Editing a minibinder against a DUF3310 domain-containing protein

The target, a DUF3310 domain-containing protein, has this sequence: MGGEHYRSPVQHWDYVELNGLRYTEGCATKYATRNRKKHEDPRQDLEKAIHYVEKVQDLYRNGVLLPRSAPVAITPDAFAAANGLTEDEAEVVRLLTFWESDPELTAALNLLRKMIEEVGA

The starting minibinder has this sequence: DEKELRKLLKKFVKRPFFRHVKYYLEAIISYTENDDRKKRLKELLKEAEDADEDERLKIFMKMAKIMPESHREALLRFIERFVERERSEEEAER

In silico complex, binder last:
């Protein structure tokens, strides 16, 4: 069992569908972790991710969206490893998968904003 | 209450999960309306980033004393959920 160093990449749509993420959570995690090789500047994608997290937070504050209670089929750590995510990207995914409170969504927003600031570094 | 908070925080300061608590605390602090309290909490969190594990625990306990009771309760609940999730993940990996 220890000789296998690669698994097939866990695709983002597998993560969303198998874990039961809702549309807004799926979009937020998609844009937060999209392959930067397609863009010279990931800032546009990170801004889209922020938009979707703000929508999750708005829906939660208005009582429309409740936190998910379903167990995950694919852990955030497994998804992060399969896709080579940075620590910050992995944390955003974890927050959007397991959030149960408003400050957890704010934490995701603050982290995404930090990531935007670091793009020019 | 304080004893239970200390017990839970000891798990976090010794594990590589400090950043999870840091990001949550930053969010909670941003909700603090009193400017002096907010500033003090931000300063303490900065000190905790540079501190070793023993000093970090002391700093987190100071922060818990300063923050409003509702924020302290929210922090406790967050940490308890995180610890329980880590335990469940360890069992699944067996």
């Amino acid at each position: 069992m220890g000789g296998e160093h690669y698994r097939s990449p866990v695709q983002h749509w597998d993560y969303v569908e198998l874990n039961g993420l809702r549309y807004t959570e799926g979009c937020a995690t998609k844009y937060a972790t999209r392959n930067r090789k397609k863009h010279e500047d990931p800032r546009q994608d990170l801004e889209k991710a922020i938009h979707y997290v703000e929508k999750v937070q708005d829906l939660y504050r208005n009582g429309v969206l409740l936190p998910r209670s379903a167990p995950v089929a694919i852990t955030p750590d497994a998804f992060a490893a399969a896709n080579g995510l940075t620590e910050d990207e992995a944390e955003v995914v974890r927050l959007l998968t397991f959030w149960e409170s408003d400050p957890e969504l704010t934490a995701a927003l603050n982290l995404l904003r930090k990531m935007i600031e670091e793009v020019g570094a | 209450d304080e004893k239970e908070l200390r017990k839970l925080l000891k798990k976090f300061v010794k594990r590589p999960f400090f950043r999870h608590v840091k990001y949550y605390l930053e969010a909670i602090i941003s909700y603090t309306e009193n400017d002096d309290r907010k500033k003090r909490l931000k300063e303490l969190l900065k000190e905790a980033e540079d501190a070793d594990e023993d000093e970090r625990l002391k700093i987190f306990m100071k922060m818990a004393k300063i923050m409003p009771e509702s924020h302290r309760e929210a922090l406790l609940r967050f940490i308890e959920r995180f610890v329980e999730r880590e335990r469940s993940e360890e069992e699944a990996e067996r």

Every structure and binding outcome here is a computed prediction, and none has been measured.

Is R87L predicted to enhance affinity, reduce it or leave it alone? It is predicted to reduce it. The binder's Arg87, in helix 5, has no steady contact with the target, yet with leucine there the complex cannot be modelled with confidence. The contacts do not explain this, and the starting design stays.

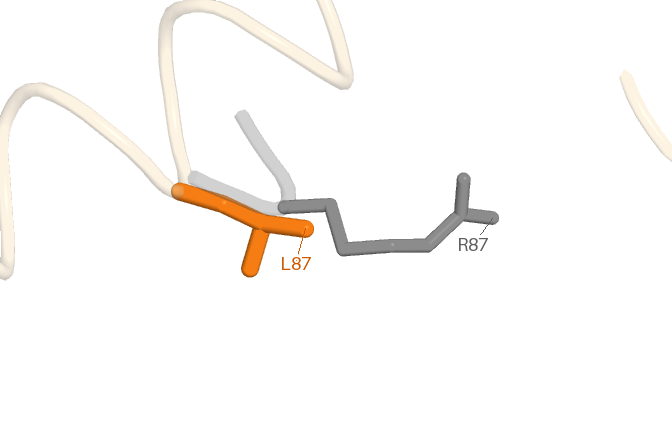
R87L is shown with no target residue near enough to draw; close-ups colour old side chains gray, new ones orange and target residues blue. These views use one predicted model apiece and draw its polar contacts as dashes; the text goes by what most predictions agree on, which may be fewer bonds.

What happens to binding when the binder carries R85Y? Predicted binding deteriorates sharply. Arg85, also in helix 5, rests against the target's Phe98, and the tyrosine candidate finds no reliable placement. A long, positively charged side chain may suit this spot better than a rigid, neutral ring.

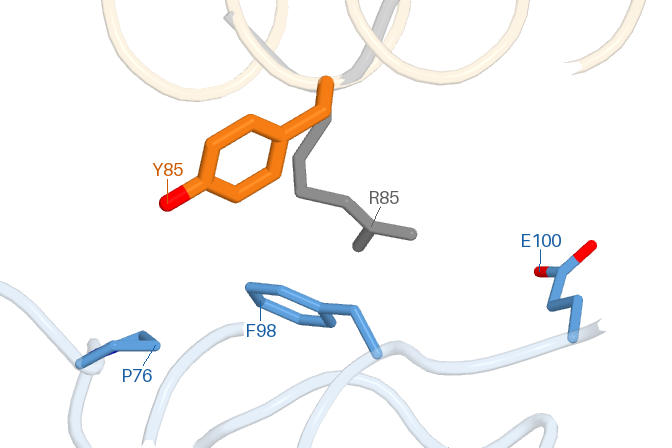
R85Y is overlaid on the earlier design's pose, beside target Pro76, Phe98 and Glu100.

Would you call F78K beneficial, detrimental or neutral? Highly detrimental, by prediction. The binder's Phe78, in helix 5, lies against the target's Glu104. Lysine might seem a natural partner for glutamate, but no dependable complex emerges, which suggests that the ring offers something a positive charge cannot replace.

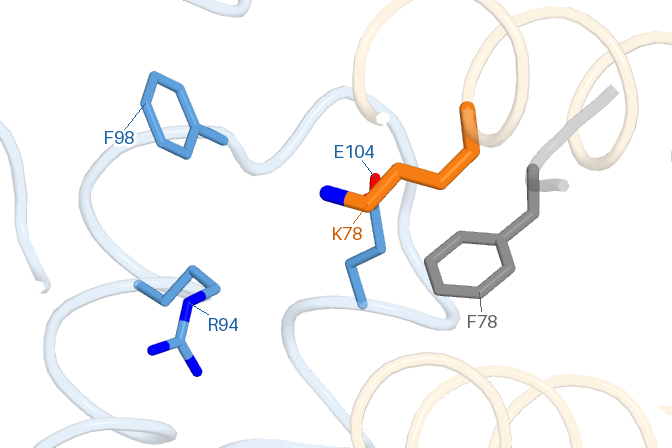
F78K is shown with target Arg94, Phe98 and Glu104.

How does A27G+F78Y+R81K+F82M alter the way the binder recognises the target? Modelled recognition worsens greatly, leaving the binding arrangement uncertain. Before the edits, Ala27 in helix 2 nestles against the target's Pro103, Thr106 and Ala107. In helix 5, Phe78 touches target Glu104, Arg81 forms salt bridges with target Glu100 and Glu104, and Phe82 meets target Arg94. Glycine removes a methyl group and tends to loosen helices, but no single edit can be blamed.

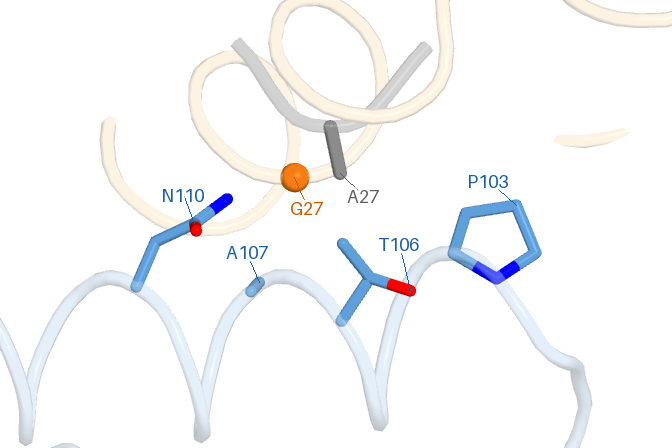
A27G is shown with target Pro103, Thr106, Ala107 and Asn110.

Does I28V+R81H+F82I+R85E rate as positive, negative or null for affinity? Strongly negative, the prediction says, with no convincing fit to the target. The edits shorten Ile28, which touches target Pro103, remove the ring beside target Arg94, and replace the arginines at target Glu100, Glu104 and Phe98. Losing positive charge near those glutamates is one plausible cause among several.

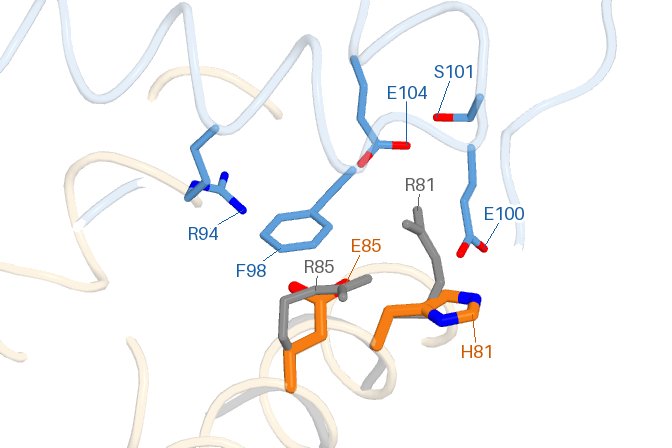
R85E and R81H are overlaid on the earlier design's pose, with target Arg94, Phe98, Glu100, Ser101 and Glu104.

Is F78M affinity-enhancing, affinity-reducing or neutral? It is expected to reduce affinity greatly. Methionine keeps the hydrophobic character of the binder's Phe78, but the ring against target Glu104 is gone and the complex becomes uncertain. Taken with lysine, this points to a need for a flat, aromatic shape.

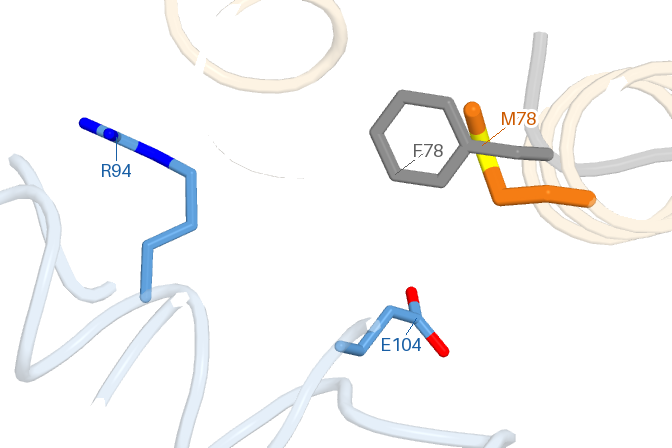
F78M is shown with target Arg94 and Glu104.

What becomes of binding with Y31H? Computed binding deteriorates badly. The binder's Tyr31, in helix 2, hydrogen-bonds to the target's Asp102 and Thr106 and leans on Pro103 and Thr106. With histidine there is no trustworthy placement, perhaps because a small polar ring covers this patch poorly.

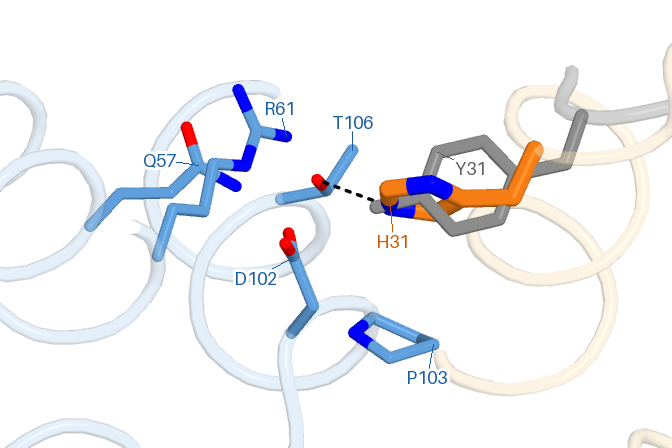
Y31H is shown with target Gln57, Arg61, Asp102, Pro103 and Thr106.

Which label fits F78Y on its own: beneficial, detrimental or neutral? Beneficial, according to the prediction. Tyrosine keeps the ring against the target's Glu104 and adds a hydrogen bond to the target's Arg94, so it seems to preserve the useful shape while offering a polar tip. This candidate becomes the best design so far, and the earlier set containing F78Y presumably suffered from its other edits or their combination.

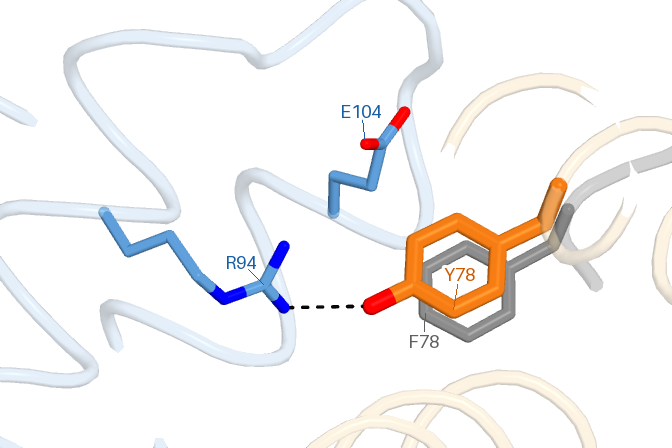
F78Y is shown with target Arg94 and Glu104.

How does Y23I+A27G+R81K+R85Y change recognition? Predicted recognition is much worse, and the binder has no reliable position on the target. Beforehand, Tyr23 in helix 2 touches target Glu91 and Leu111, Ala27 sits against target Pro103, Thr106 and Ala107, and Arg81 holds its salt bridges. Arg85 rests on target Phe98, close to the like-charged target Arg94. R85Y has already done harm alone, though the other edits may contribute.

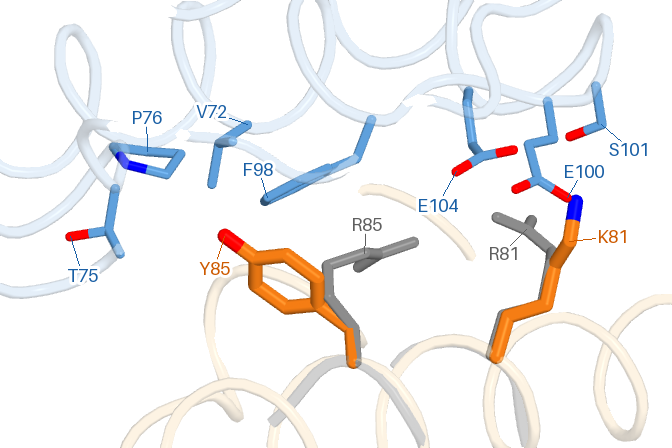
R81K and R85Y are overlaid on the earlier design's pose, with target Val72, Thr75, Pro76, Phe98, Glu100, Ser101 and Glu104.

Is Y31L positive, negative or null for affinity? Positive, as modelled. Leucine gives up the tyrosine's hydrogen bonds to target Asp102 and Thr106 and instead fits against Asp102, Pro103 and Thr106. Nearby, the binder's Ser30 gains a hydrogen bond to target Asn110. A close nonpolar fit appears to matter more here than the lost bonds, which would also account for histidine's poor showing. Y31L joins F78Y in the best design so far.

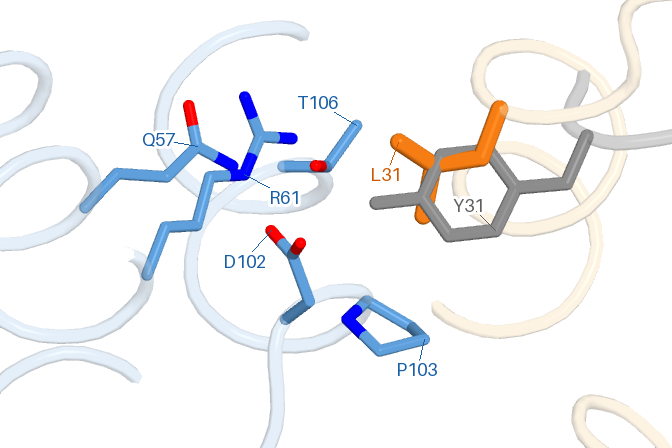
Y31L is shown with target Gln57, Arg61, Asp102, Pro103 and Thr106.

Should Y23I+A74Q+R77A+E84A enhance affinity, reduce it or do neither? It is predicted to enhance it. The binder's Ile23 still touches target Glu91 and Leu111 but lacks the tyrosine's hydrogen bond to target Asp88, which gains a salt bridge with the binder's Arg19. In helix 5, Gln74 reaches target Ser101 and Pro103, where alanine made no steady contact. Binder positions 77 and 84 have no lasting contact before or after. The credit cannot be divided, and all four edits are carried forward.

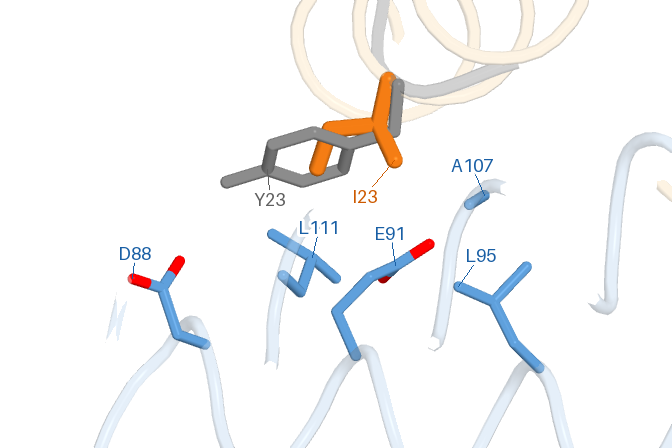
Y23I is shown with target Asp88, Glu91, Leu95, Ala107 and Leu111.

What happens when R85Y is added to the best design so far? Predicted binding again deteriorates sharply. The tyrosine keeps contact with target Phe98, reaches target Pro76 and hydrogen-bonds to target Asp77, and it removes the positive charge near target Arg94. These contacts look favorable and do not explain the loss, a reminder that added contacts need not make a better design.

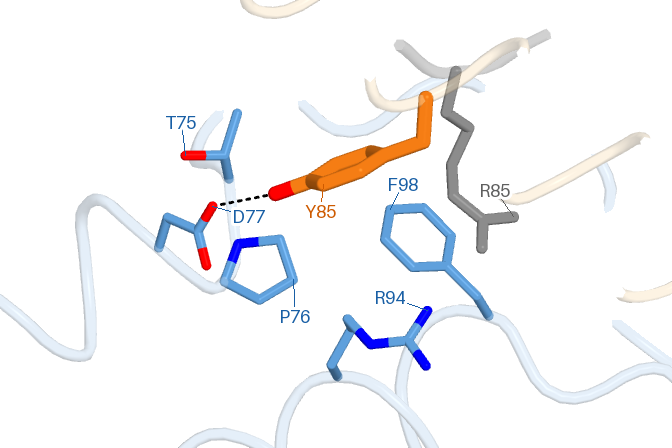
R85Y is shown with target Thr75, Pro76, Asp77, Arg94 and Phe98.

Is R19D+Y24F+L31I+R85I beneficial, detrimental or neutral? It is computed to be very detrimental. The binder's Arg19, in helix 2, forms salt bridges with target Glu87 and Asp88, and aspartate loses them while bringing a like charge. Ile31 only grazes target Pro103 and Thr106, and the bond from binder Ser30 to target Asn110 disappears. Phe24 still meets target Pro103 and Glu104, and Ile85 still meets target Phe98. The charge reversal and looser fit are likely suspects, but neither is tested alone.

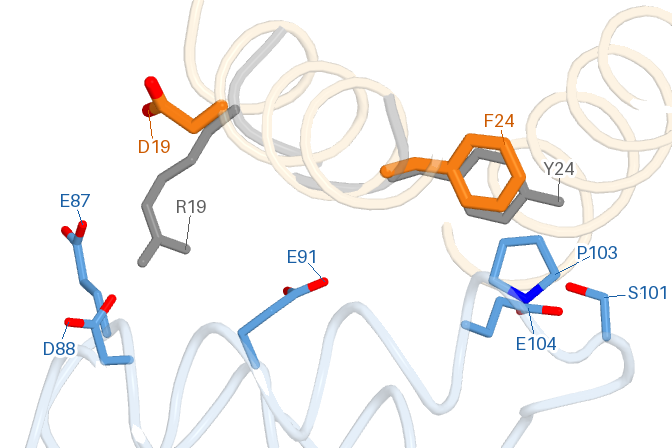
Y24F and R19D are shown with target Glu87, Asp88, Glu91, Ser101, Pro103 and Glu104.

How does I28L affect recognition? Modelled recognition is essentially unchanged. Either side chain touches the target's Pro103 from helix 2, although the binder's Leu31 loses contact with target Asp102. The position seems to accept both shapes of this hydrophobic residue, and Ile28 stays.

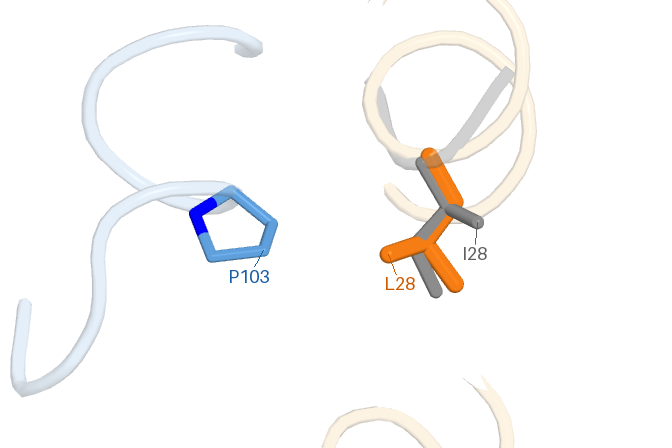
I28L is shown with target Pro103.

Would you rate S30D positive, negative or null for affinity? Negative, by prediction. Aspartate hydrogen-bonds to the target's Asn110 just as the binder's Ser30 does, so the contacts give no reason for the decline. Placing a larger, charged group at the interface may carry a cost that serine avoids. The edit is not kept.

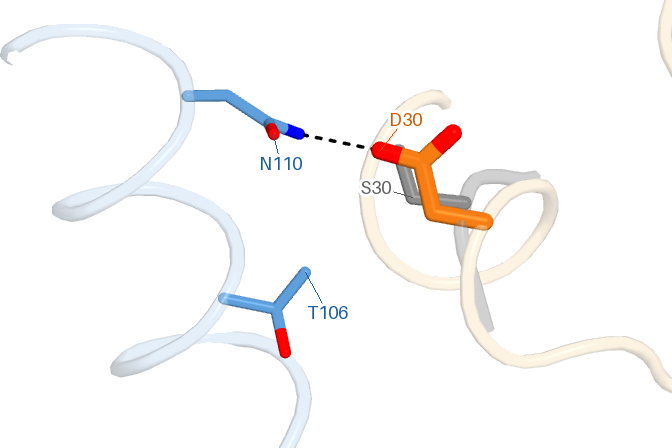
S30D is shown with target Thr106 and Asn110.

Does R19A+Y24F+S30Y+L31N enhance affinity, reduce it or leave it level? It reduces predicted affinity by a wide margin. Ala19 cannot form the salt bridges to target Glu87 and Asp88, and Tyr30 trades the bond to target Asn110 for contact with Thr106. Asn31 touches and hydrogen-bonds to target Thr106 but leaves Asp102 and Pro103, while Phe24 keeps the tyrosine's contacts. Any of these losses could matter.

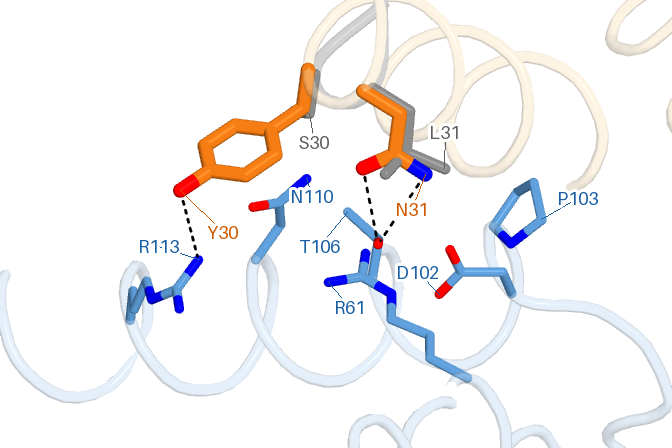
L31N and S30Y are shown with target Arg61, Asp102, Pro103, Thr106, Asn110 and Arg113.

What happens to binding when the binder carries D35P? Predicted binding stays about level. Neither residue at this position in helix 3 makes steady contact with the target. Proline often disrupts helices but appears tolerated here, and the best design so far is unchanged.

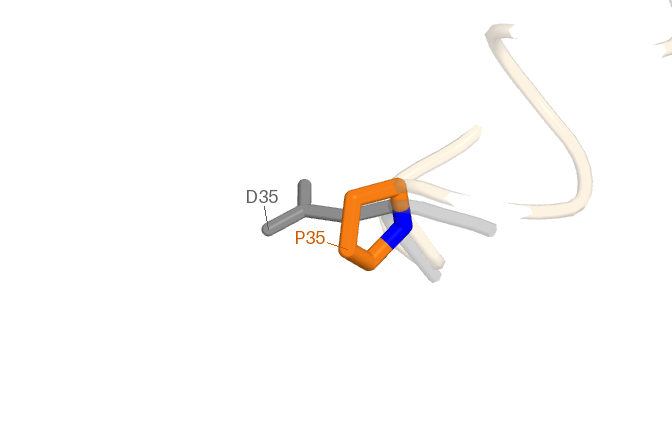
D35P is shown with no target residue near enough to draw.

Is K7E beneficial, detrimental or neutral? Roughly neutral, as computed. The edit reverses a charge in the binder's helix 1, but neither lysine nor glutamate engages the target, which probably explains the indifference. Lys7 stays.

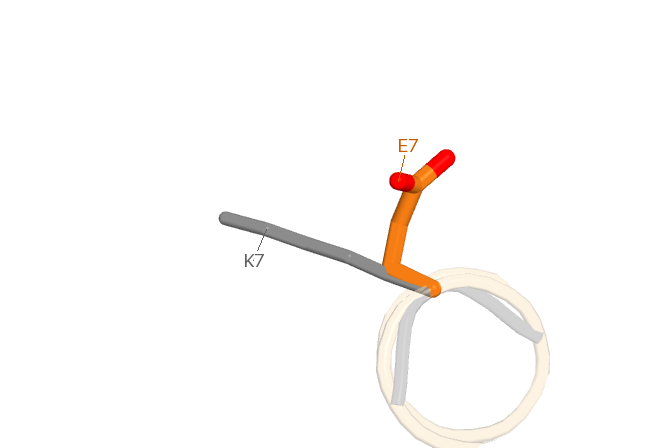
K7E is shown with no target residue near enough to draw.

The best design overall carries Y23I+Y31L+A74Q+R77A+F78Y+E84A. It is predicted to bind far better than the start, and its interface is modelled with confidence.

Its sequence is: DEKELRKLLKKFVKRPFFRHVKIYLEAIISLTENDDRKKRLKELLKEAEDADEDERLKIFMKMAKIMPESHREQLLAYIERFVARERSEEEAER

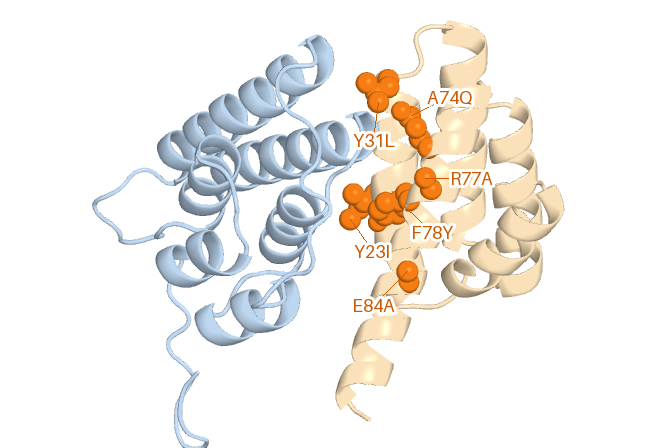
The final complex shows the target in pale blue, the binder in pale orange and the side chains that differ from the start as orange spheres.

What does this target want from a binder? The predictions favor helix 2 lying closely over the target's Pro103 and its neighbors, with aromatic Tyr24, small Ala27, isoleucine or leucine at 28, and leucine at 31. A small, neutral Ser30 suits target Asn110. Further back along that helix, Ile23 covers target Glu91 and Leu111, His20 hydrogen-bonds to target Glu91, and positive Arg19 pairs with target Glu87 and Asp88.

On helix 5, they favor an aromatic ring at 78 against target Glu104, preferably tyrosine, although its hydrogen bond to target Arg94 is not seen in the final model. Arg81 pairs with target Glu100 and Glu104, Arg85 lies on target Phe98, and Gln74 reaches target Ser101 and Pro103.

The predictions disfavor lysine or methionine at binder position 78, histidine at 31, aspartate at 30, tyrosine at 85 and leucine at 87. They also argue against glycine at 27 and against replacing Arg19 or Arg81, though that evidence comes only from combined edits.